A nanobody against the ribonuclease P protein

The target is the protein component of ribonuclease P from Bacillota, which assists a catalytic RNA in trimming precursor tRNAs.

Target sequence: MKFSVSMKKNHEFRRLYAKGKSAATPSLVVYFRQTNRDYNKLGVTVSTKVGNAVKRNLVRRRLREIYRLNEERIPKGIDMVVVARQKSPYVSYAELEKAYLYACSRLQILSDLPKSGDNG

Starting nanobody: QVQLVESGGGLVQPGGSLRLSCAASGRSFRYNDFNWVRQPPGKGLEWVSGITSRQDISVYADSVEGRFTIIRDNDKKMVYLQMTSLKTEDTAVYYCAKDNPNQNYFFYGSVSEGQGTQVTVSS

In silico complex, binder last:
């Protein structure tokens, strides 16, 4: 990741759930909050209701990769948490990425980059 | 302010197709996100699809993915829902609604108070 670090502390997640803006889709929810920092914190939440450890680890890895590949389209200085919903292991990677981008677009934190996100 | 009027509902057989229209009035159509929601008989509201204004990104409920397409036309100030491969469980009153980007919850629990358009899928 170019300007993002992992969110680690439980109180950071709770603050974002309580005070952040959010947008939901059938497979995920994105929470975000503006900060005064010049870098981002990313949290990914996948509850036990999503599935077994293999399914949860797959979903977590996919959501982190989706964020990483689209990081340049996200503003610097935010905290974000992506919460997987129970349907997340049963949708394709492409559908999960589209849901993520939709949620970011609803929150008005997605920039207009019409080219591939691989080159950032 | 944006006012929304739904139309295009009707009676169709299973496997059929139907296109719902949502005519919008007001100054800011191209800056608004839109949703389709539906209310099956005797049930609560169910979110169907959404489309964003800035990147034209569309998403769908699992029950309609691959069968329904949401379309926006900024020039005509229209939102459409193209429905194919219709099933009896798609029977509902369909509403279109302006999305509020500052809300912290899923929008299928509150919709505009338009009349909606009835879709009935029956043999």

The site combines a target helix bearing K98, L101, Y102, S105 and R106, the following loop with L110 and D112, and a strand running from K21 to T25, just before P26. At the start, the nanobody's CDR2 lies against the helix and loop, while CDR3 reaches the strand and target R106. Nanobody residues are numbered sequentially. All structures and changes in binding described here come from computation, not measurement. Each mutant is made from and compared with the reference, the best design so far, which is initially the starting nanobody.

The first mutant is G50V/F106L. Binder G50, at the foot of CDR2, grazes target Y102, and binder F106 in CDR3 rests on target A24 and T25. Predicted binding is reduced. The mutant has no reliably modelled position on the target, so crowding by valine cannot be distinguished from a poorer fit of leucine.

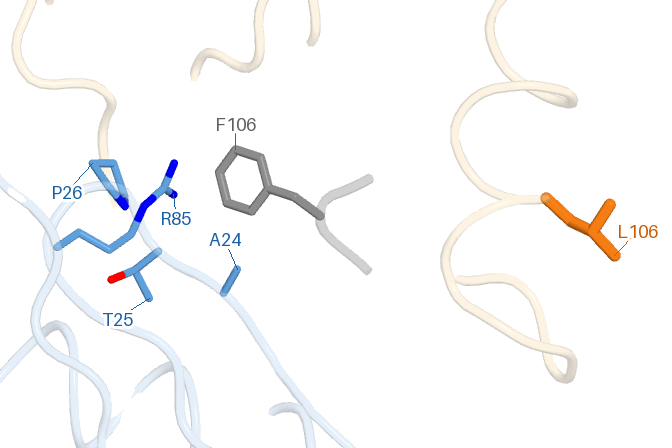
F106L overlaid on the reference pose, with the old side chain gray, the new one orange, and target A24, T25, P26 and R85 blue. These views use one predicted model apiece and draw its polar contacts as dashes; the discussion ignores those that don't recur across predictions.

I57E/N102S changes a CDR2 isoleucine that lies against target K98, L101 and Y102, along with a CDR3 asparagine that has no lasting contact. The pair is expected to hurt. The new geometry is uncertain, but a carboxylate probably suits this largely nonpolar patch poorly, even with a lysine nearby.

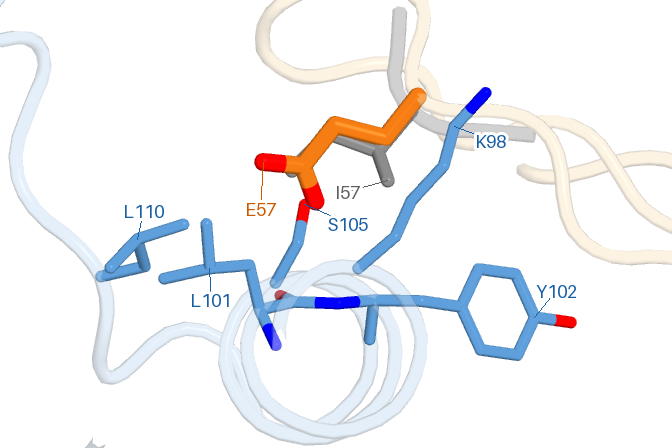
I57E overlaid on the reference pose beside target K98, L101 and Y102.

In Q55K/V59Y, the replaced CDR2 glutamine hydrogen-bonds to target S105, D112 and the backbone of L110, while the valine touches target Y102. Predicted affinity falls, and no dependable complex emerges. Lysine cannot both donate and accept hydrogen bonds as an amide does, and tyrosine may be too bulky beside the helix.

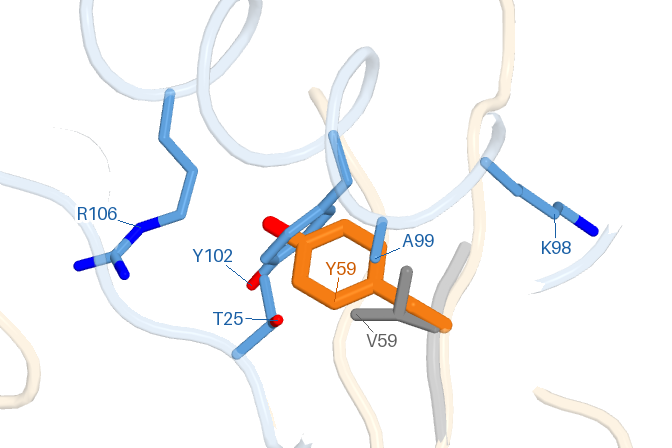
V59Y overlaid on the reference pose near target K98 and Y102.

R54G/F106Y removes a CDR2 arginine that brushes target D112 and adds a hydroxyl to the ring lying on target A24 and T25. This is predicted to be damaging. The contacts are unresolved, though a looser CDR2 or the cost of burying a hydroxyl could contribute.

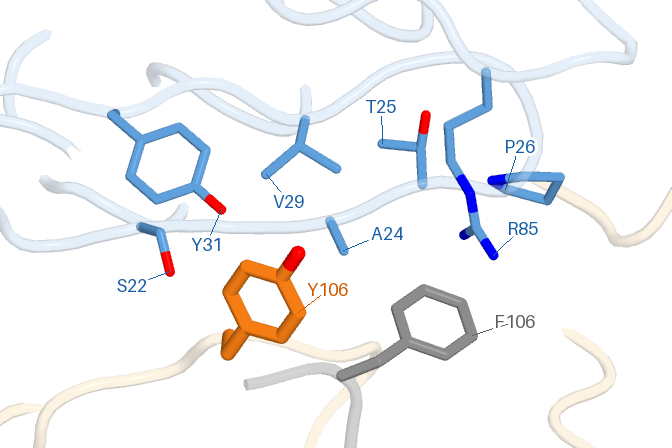
F106Y overlaid on the reference pose near target A24, T25 and R85.

I57H/F107V alters the isoleucine on target K98, L101 and Y102 and a CDR3 phenylalanine with no steady partner. The mutant is predicted to diminish binding and cannot be placed with confidence. The polar imidazole may be a poor substitute for an aliphatic group on the helix.

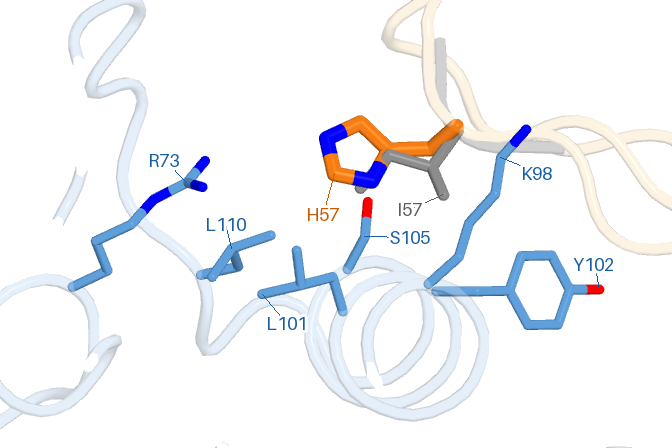
I57H overlaid on the reference pose beside target K98, L101 and Y102.

Q55K/D99N pairs the substitution at the glutamine that bonds to target S105 and D112 with one at binder D99, the CDR3 salt-bridge partner of target R106. Predicted binding is reduced, with no clear bound arrangement. Asparagine cannot keep the ion pair, and both substitutions make the binder more positive against an already basic protein, which may be unfavorable.

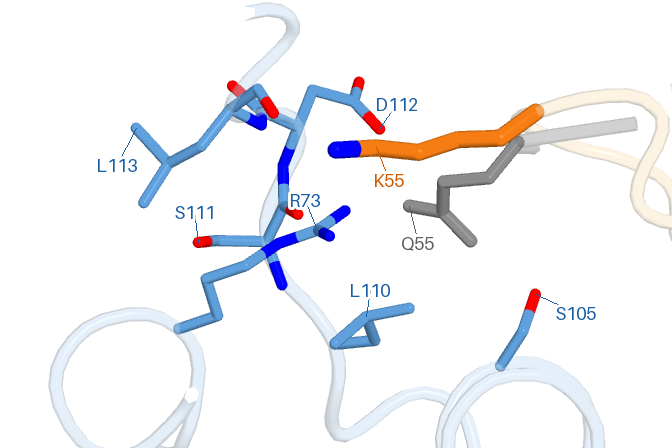
Q55K overlaid on the reference pose among target S105, L110 and D112.

I57E/F106W changes two nonpolar contacts, one with the target helix around L101 and the other with target A24 and T25. Predicted affinity falls. No trustworthy structure is available, but all three mutants with a polar residue at binder position 57 have lost ground, suggesting a nonpolar preference that none tests in isolation.

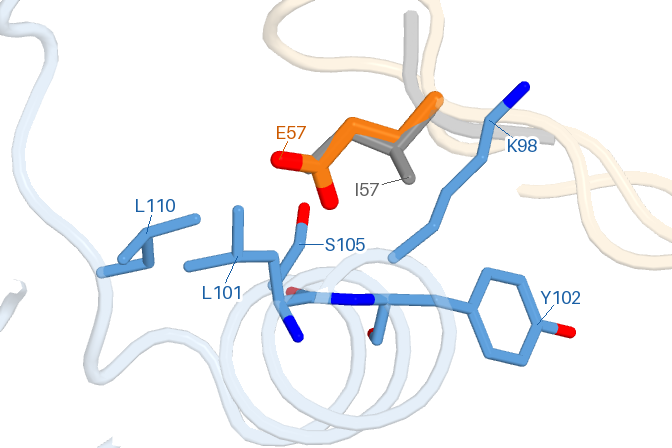
I57E, from I57E/F106W, overlaid on the reference pose near target K98, L101 and Y102.

N104T/F106S lies wholly in CDR3, where the asparagine skims target S22 and the phenylalanine covers target A24 and T25. It is predicted to be tolerated, with binding about unchanged, and is not carried forward. Threonine lightly touches target S22 and R106, while serine finds no stable contact. The ring thus appears dispensable, unless threonine compensates for its loss.

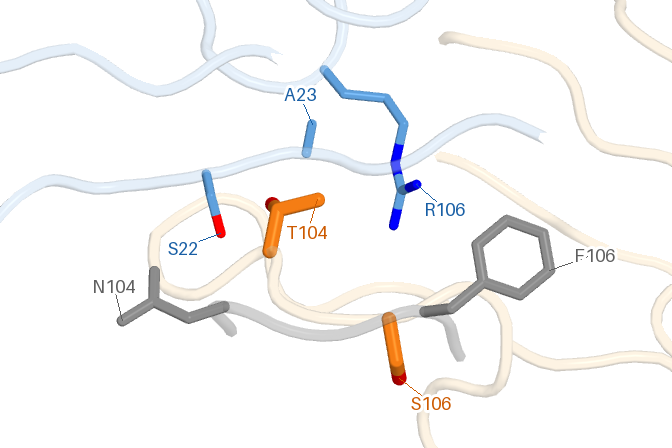
N104T/F106S near target S22, A23 and R106, with the reference overlaid on the mutant's pose.

R54H/D99Y replaces the arginine at the edge of target D112 and the aspartate paired with target R106. The combination is expected to hurt. Its binding mode is uncertain, but tyrosine cannot form the salt bridge, which is a plausible cost.

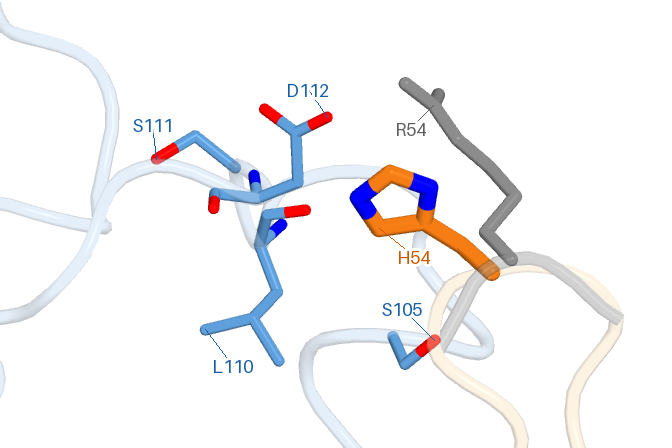
R54H near target S105, L110 and D112.

V59F/D99E enlarges the valine against target Y102 and lengthens the acid facing target R106. Predicted binding is reduced, and the complex is poorly defined. Since the charge is preserved, the likelier difficulty is geometric: too much bulk at binder position 59, a misplaced carboxylate at 99, or both.

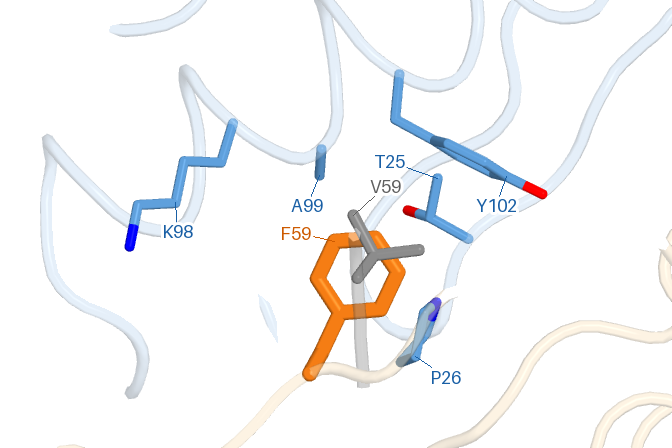
V59F near target P26, K98 and Y102.

N32L/Q103R changes a CDR1 asparagine without a steady contact and a CDR3 glutamine that grazes target S22. Predicted affinity rises, and this mutant becomes the reference. Leucine still has no partner and arginine only grazes the same serine, although binder T52 now also touches target R106. These contacts do not clearly explain the gain.

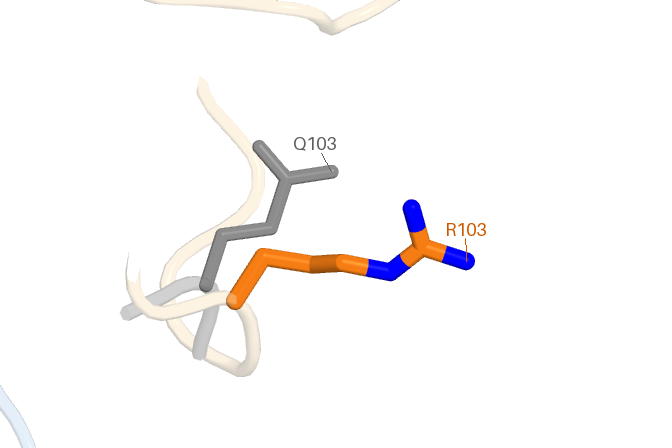
Q103R, with no target residue close enough to be drawn.

I57P/P101Y puts proline in place of the isoleucine on target K98, L101 and Y102 and replaces a CDR3 proline that has no consistent contact. It is predicted to be severely damaging, and no credible placement is found. Adding one proline and removing another could reshape both loops, besides sacrificing the isoleucine's fit.

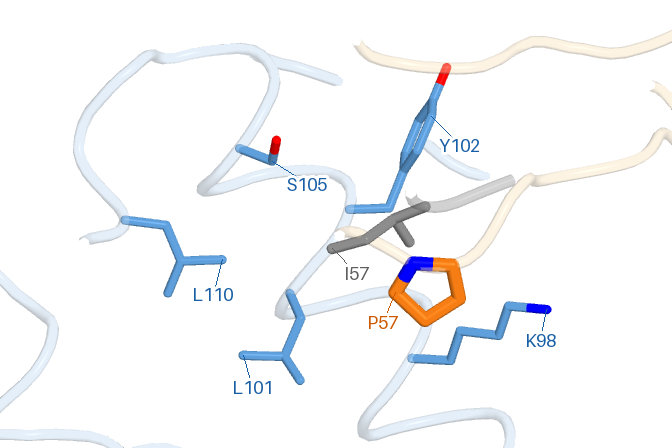
I57P overlaid on the reference pose beside target K98, L101 and Y102.

In D33N/F107L, the CDR1 aspartate has only marginal contact with target R106, and the CDR3 phenylalanine has no steady partner. Predicted binding is greatly improved, and both substitutions join the reference. Binder N33 lies against target R106 and hydrogen-bonds to its backbone, and binder L107 settles on target T25, while binder D62 loses its packing against target K87. An amide can donate a hydrogen bond to a backbone carbonyl, as a carboxylate cannot, and leucine may fit where the ring does not. Either or both could account for the gain.

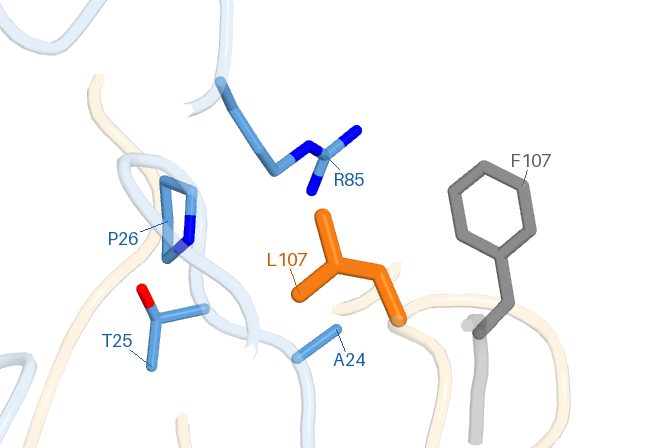
F107L near target A24, T25 and P26.

S53N/N104Y changes a CDR2 serine that brushes target Q108 and an asparagine that now touches target S22 and hydrogen-bonds to its backbone. Predicted affinity falls sharply. Neither new residue holds a contact, and binder L107 leaves target T25, although binder R54 gains a salt bridge to target D112. Losing the backbone bond may loosen CDR3 from the strand.

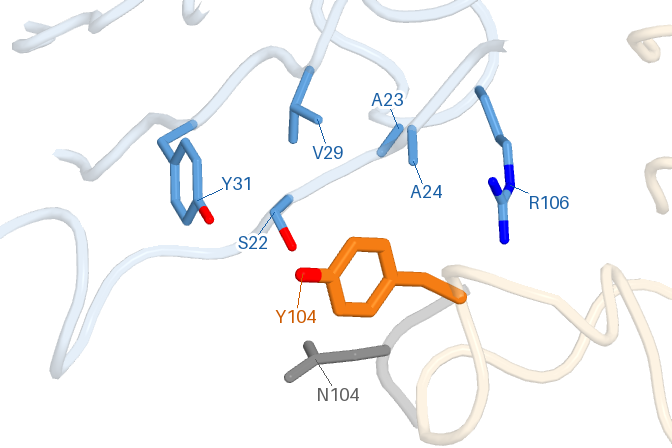
N104Y near target S22, A23 and A24, with the reference overlaid on the mutant's pose.

Q55N/L107E shortens the glutamine bonded to target S105, L110 and D112 and replaces the leucine on target T25 with an acid. The pair is expected to hurt greatly. Asparagine keeps the bonds to target S105 and D112 but misses the L110 backbone, and glutamate makes no lasting contact. Both the shorter reach and the lost nonpolar contact may matter.

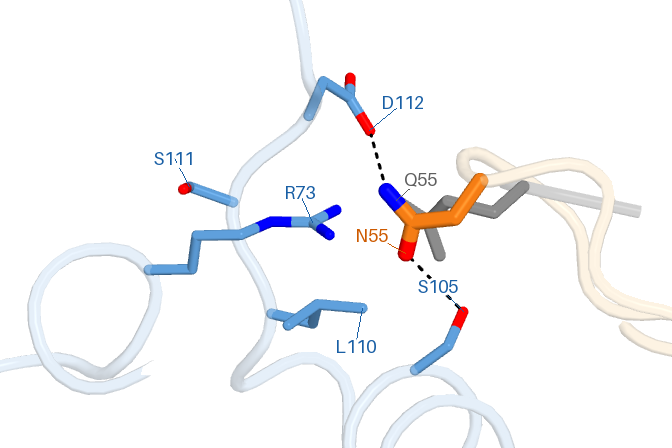
Q55N among target S105, L110 and D112.

T52V/Q55F alters two CDR2 residues that hydrogen-bond to target S105. The threonine also lies against target Y102 and R106, and the glutamine bonds to target L110 and D112. Predicted binding is much reduced, with no well-defined complex. Neither new side chain can form hydrogen bonds, which probably leaves polar target groups unsatisfied.

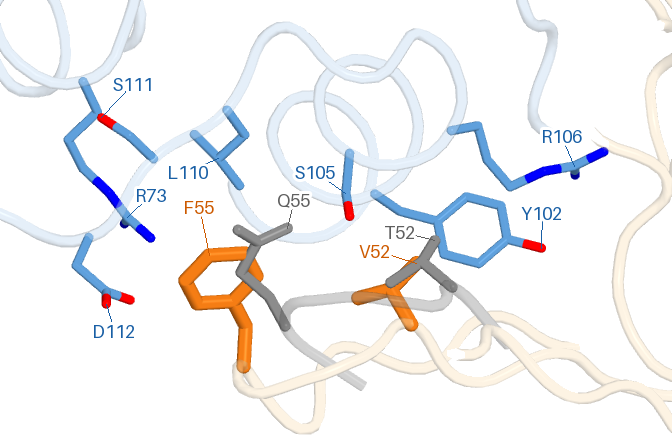
T52V/Q55F near target Y102, S105, R106, L110 and D112.

Q55F alone replaces the same glutamine, with its bonds to target S105, L110 and D112, and leaves binder T52 in place. It is predicted to diminish binding, though less than the pair does. The ring lies along target L110, S111 and D112, and the backbone of binder R54 gains a bond to target S105, but these apparently do not make up for the amide. The comparison also suggests that the hydroxyl of binder T52 matters, since valine is similar in shape.

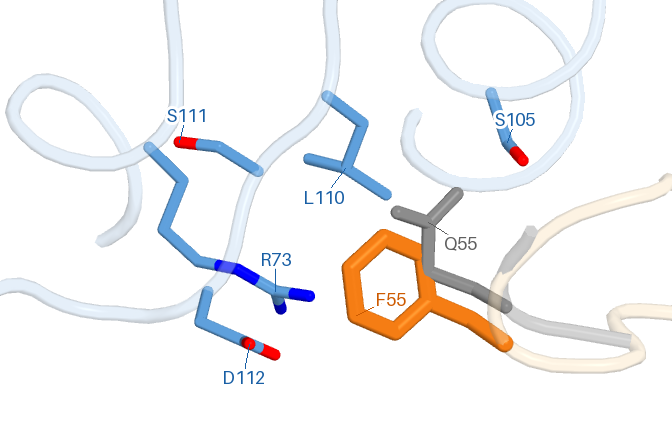
Q55F beside target L110, S111 and D112.

F106G removes the CDR3 ring that, in the current reference, rests on target A24 and R85. The substitution is predicted to be advantageous and is kept. The glycine backbone hydrogen-bonds to the backbone of target A24 and to target R106. Elsewhere, binder N35 gains a bond to target Y102 and binder V59 reaches target K98, although binder D62 approaches the like-charged target E95. Glycine's small size and flexibility probably let the main chain meet the strand, which serine did not steadily do in an earlier background.

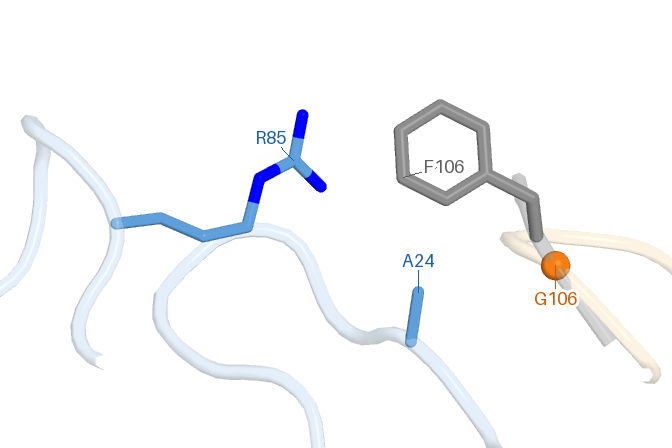
F106G beside target A24 and R85.

The best design overall is N32L/D33N/Q103R/F106G/F107L. Its predicted binding is greatly improved over the start, and its interface is modelled with confidence.

Final nanobody: QVQLVESGGGLVQPGGSLRLSCAASGRSFRYLNFNWVRQPPGKGLEWVSGITSRQDISVYADSVEGRFTIIRDNDKKMVYLQMTSLKTEDTAVYYCAKDNPNRNYGLYGSVSEGQGTQVTVSS

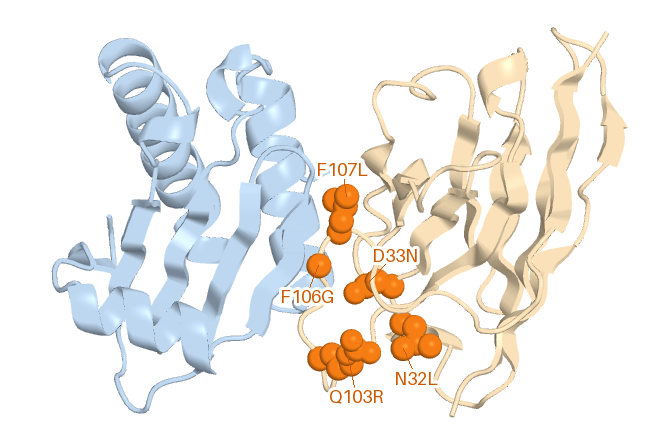
The final complex, with the target pale blue, the binder pale orange and the side chains that differ from the start as orange spheres.

On the target's helix and loop, the predictions favor modest aliphatic side chains beside well-placed polar ones. Binder I57 and V59 together cover target K98, L101 and Y102. Binder T52 offers a hydroxyl to target S105, and binder Q55 supplies an amide long enough to reach the target L110 backbone. Target R106 is met by an aspartate at binder position 99 and a neutral amide at 33.

Along the target strand, the predictions favor backbone hydrogen bonds: binder N104 and Y105 bond to target S22, and glycine at binder position 106 bonds to target A24. Beside these, binder L107 gives nonpolar cover to target T25 and P26, with binder W47 also on that proline.

The predictions disfavor polar residues or proline at binder position 57, aromatic rings at 59 or 104, an acid at 107, and replacement of binder T52, Q55 or D99. Only Q55F and F106G are tested singly, so the other preferences are inferences from paired substitutions and modelled contacts.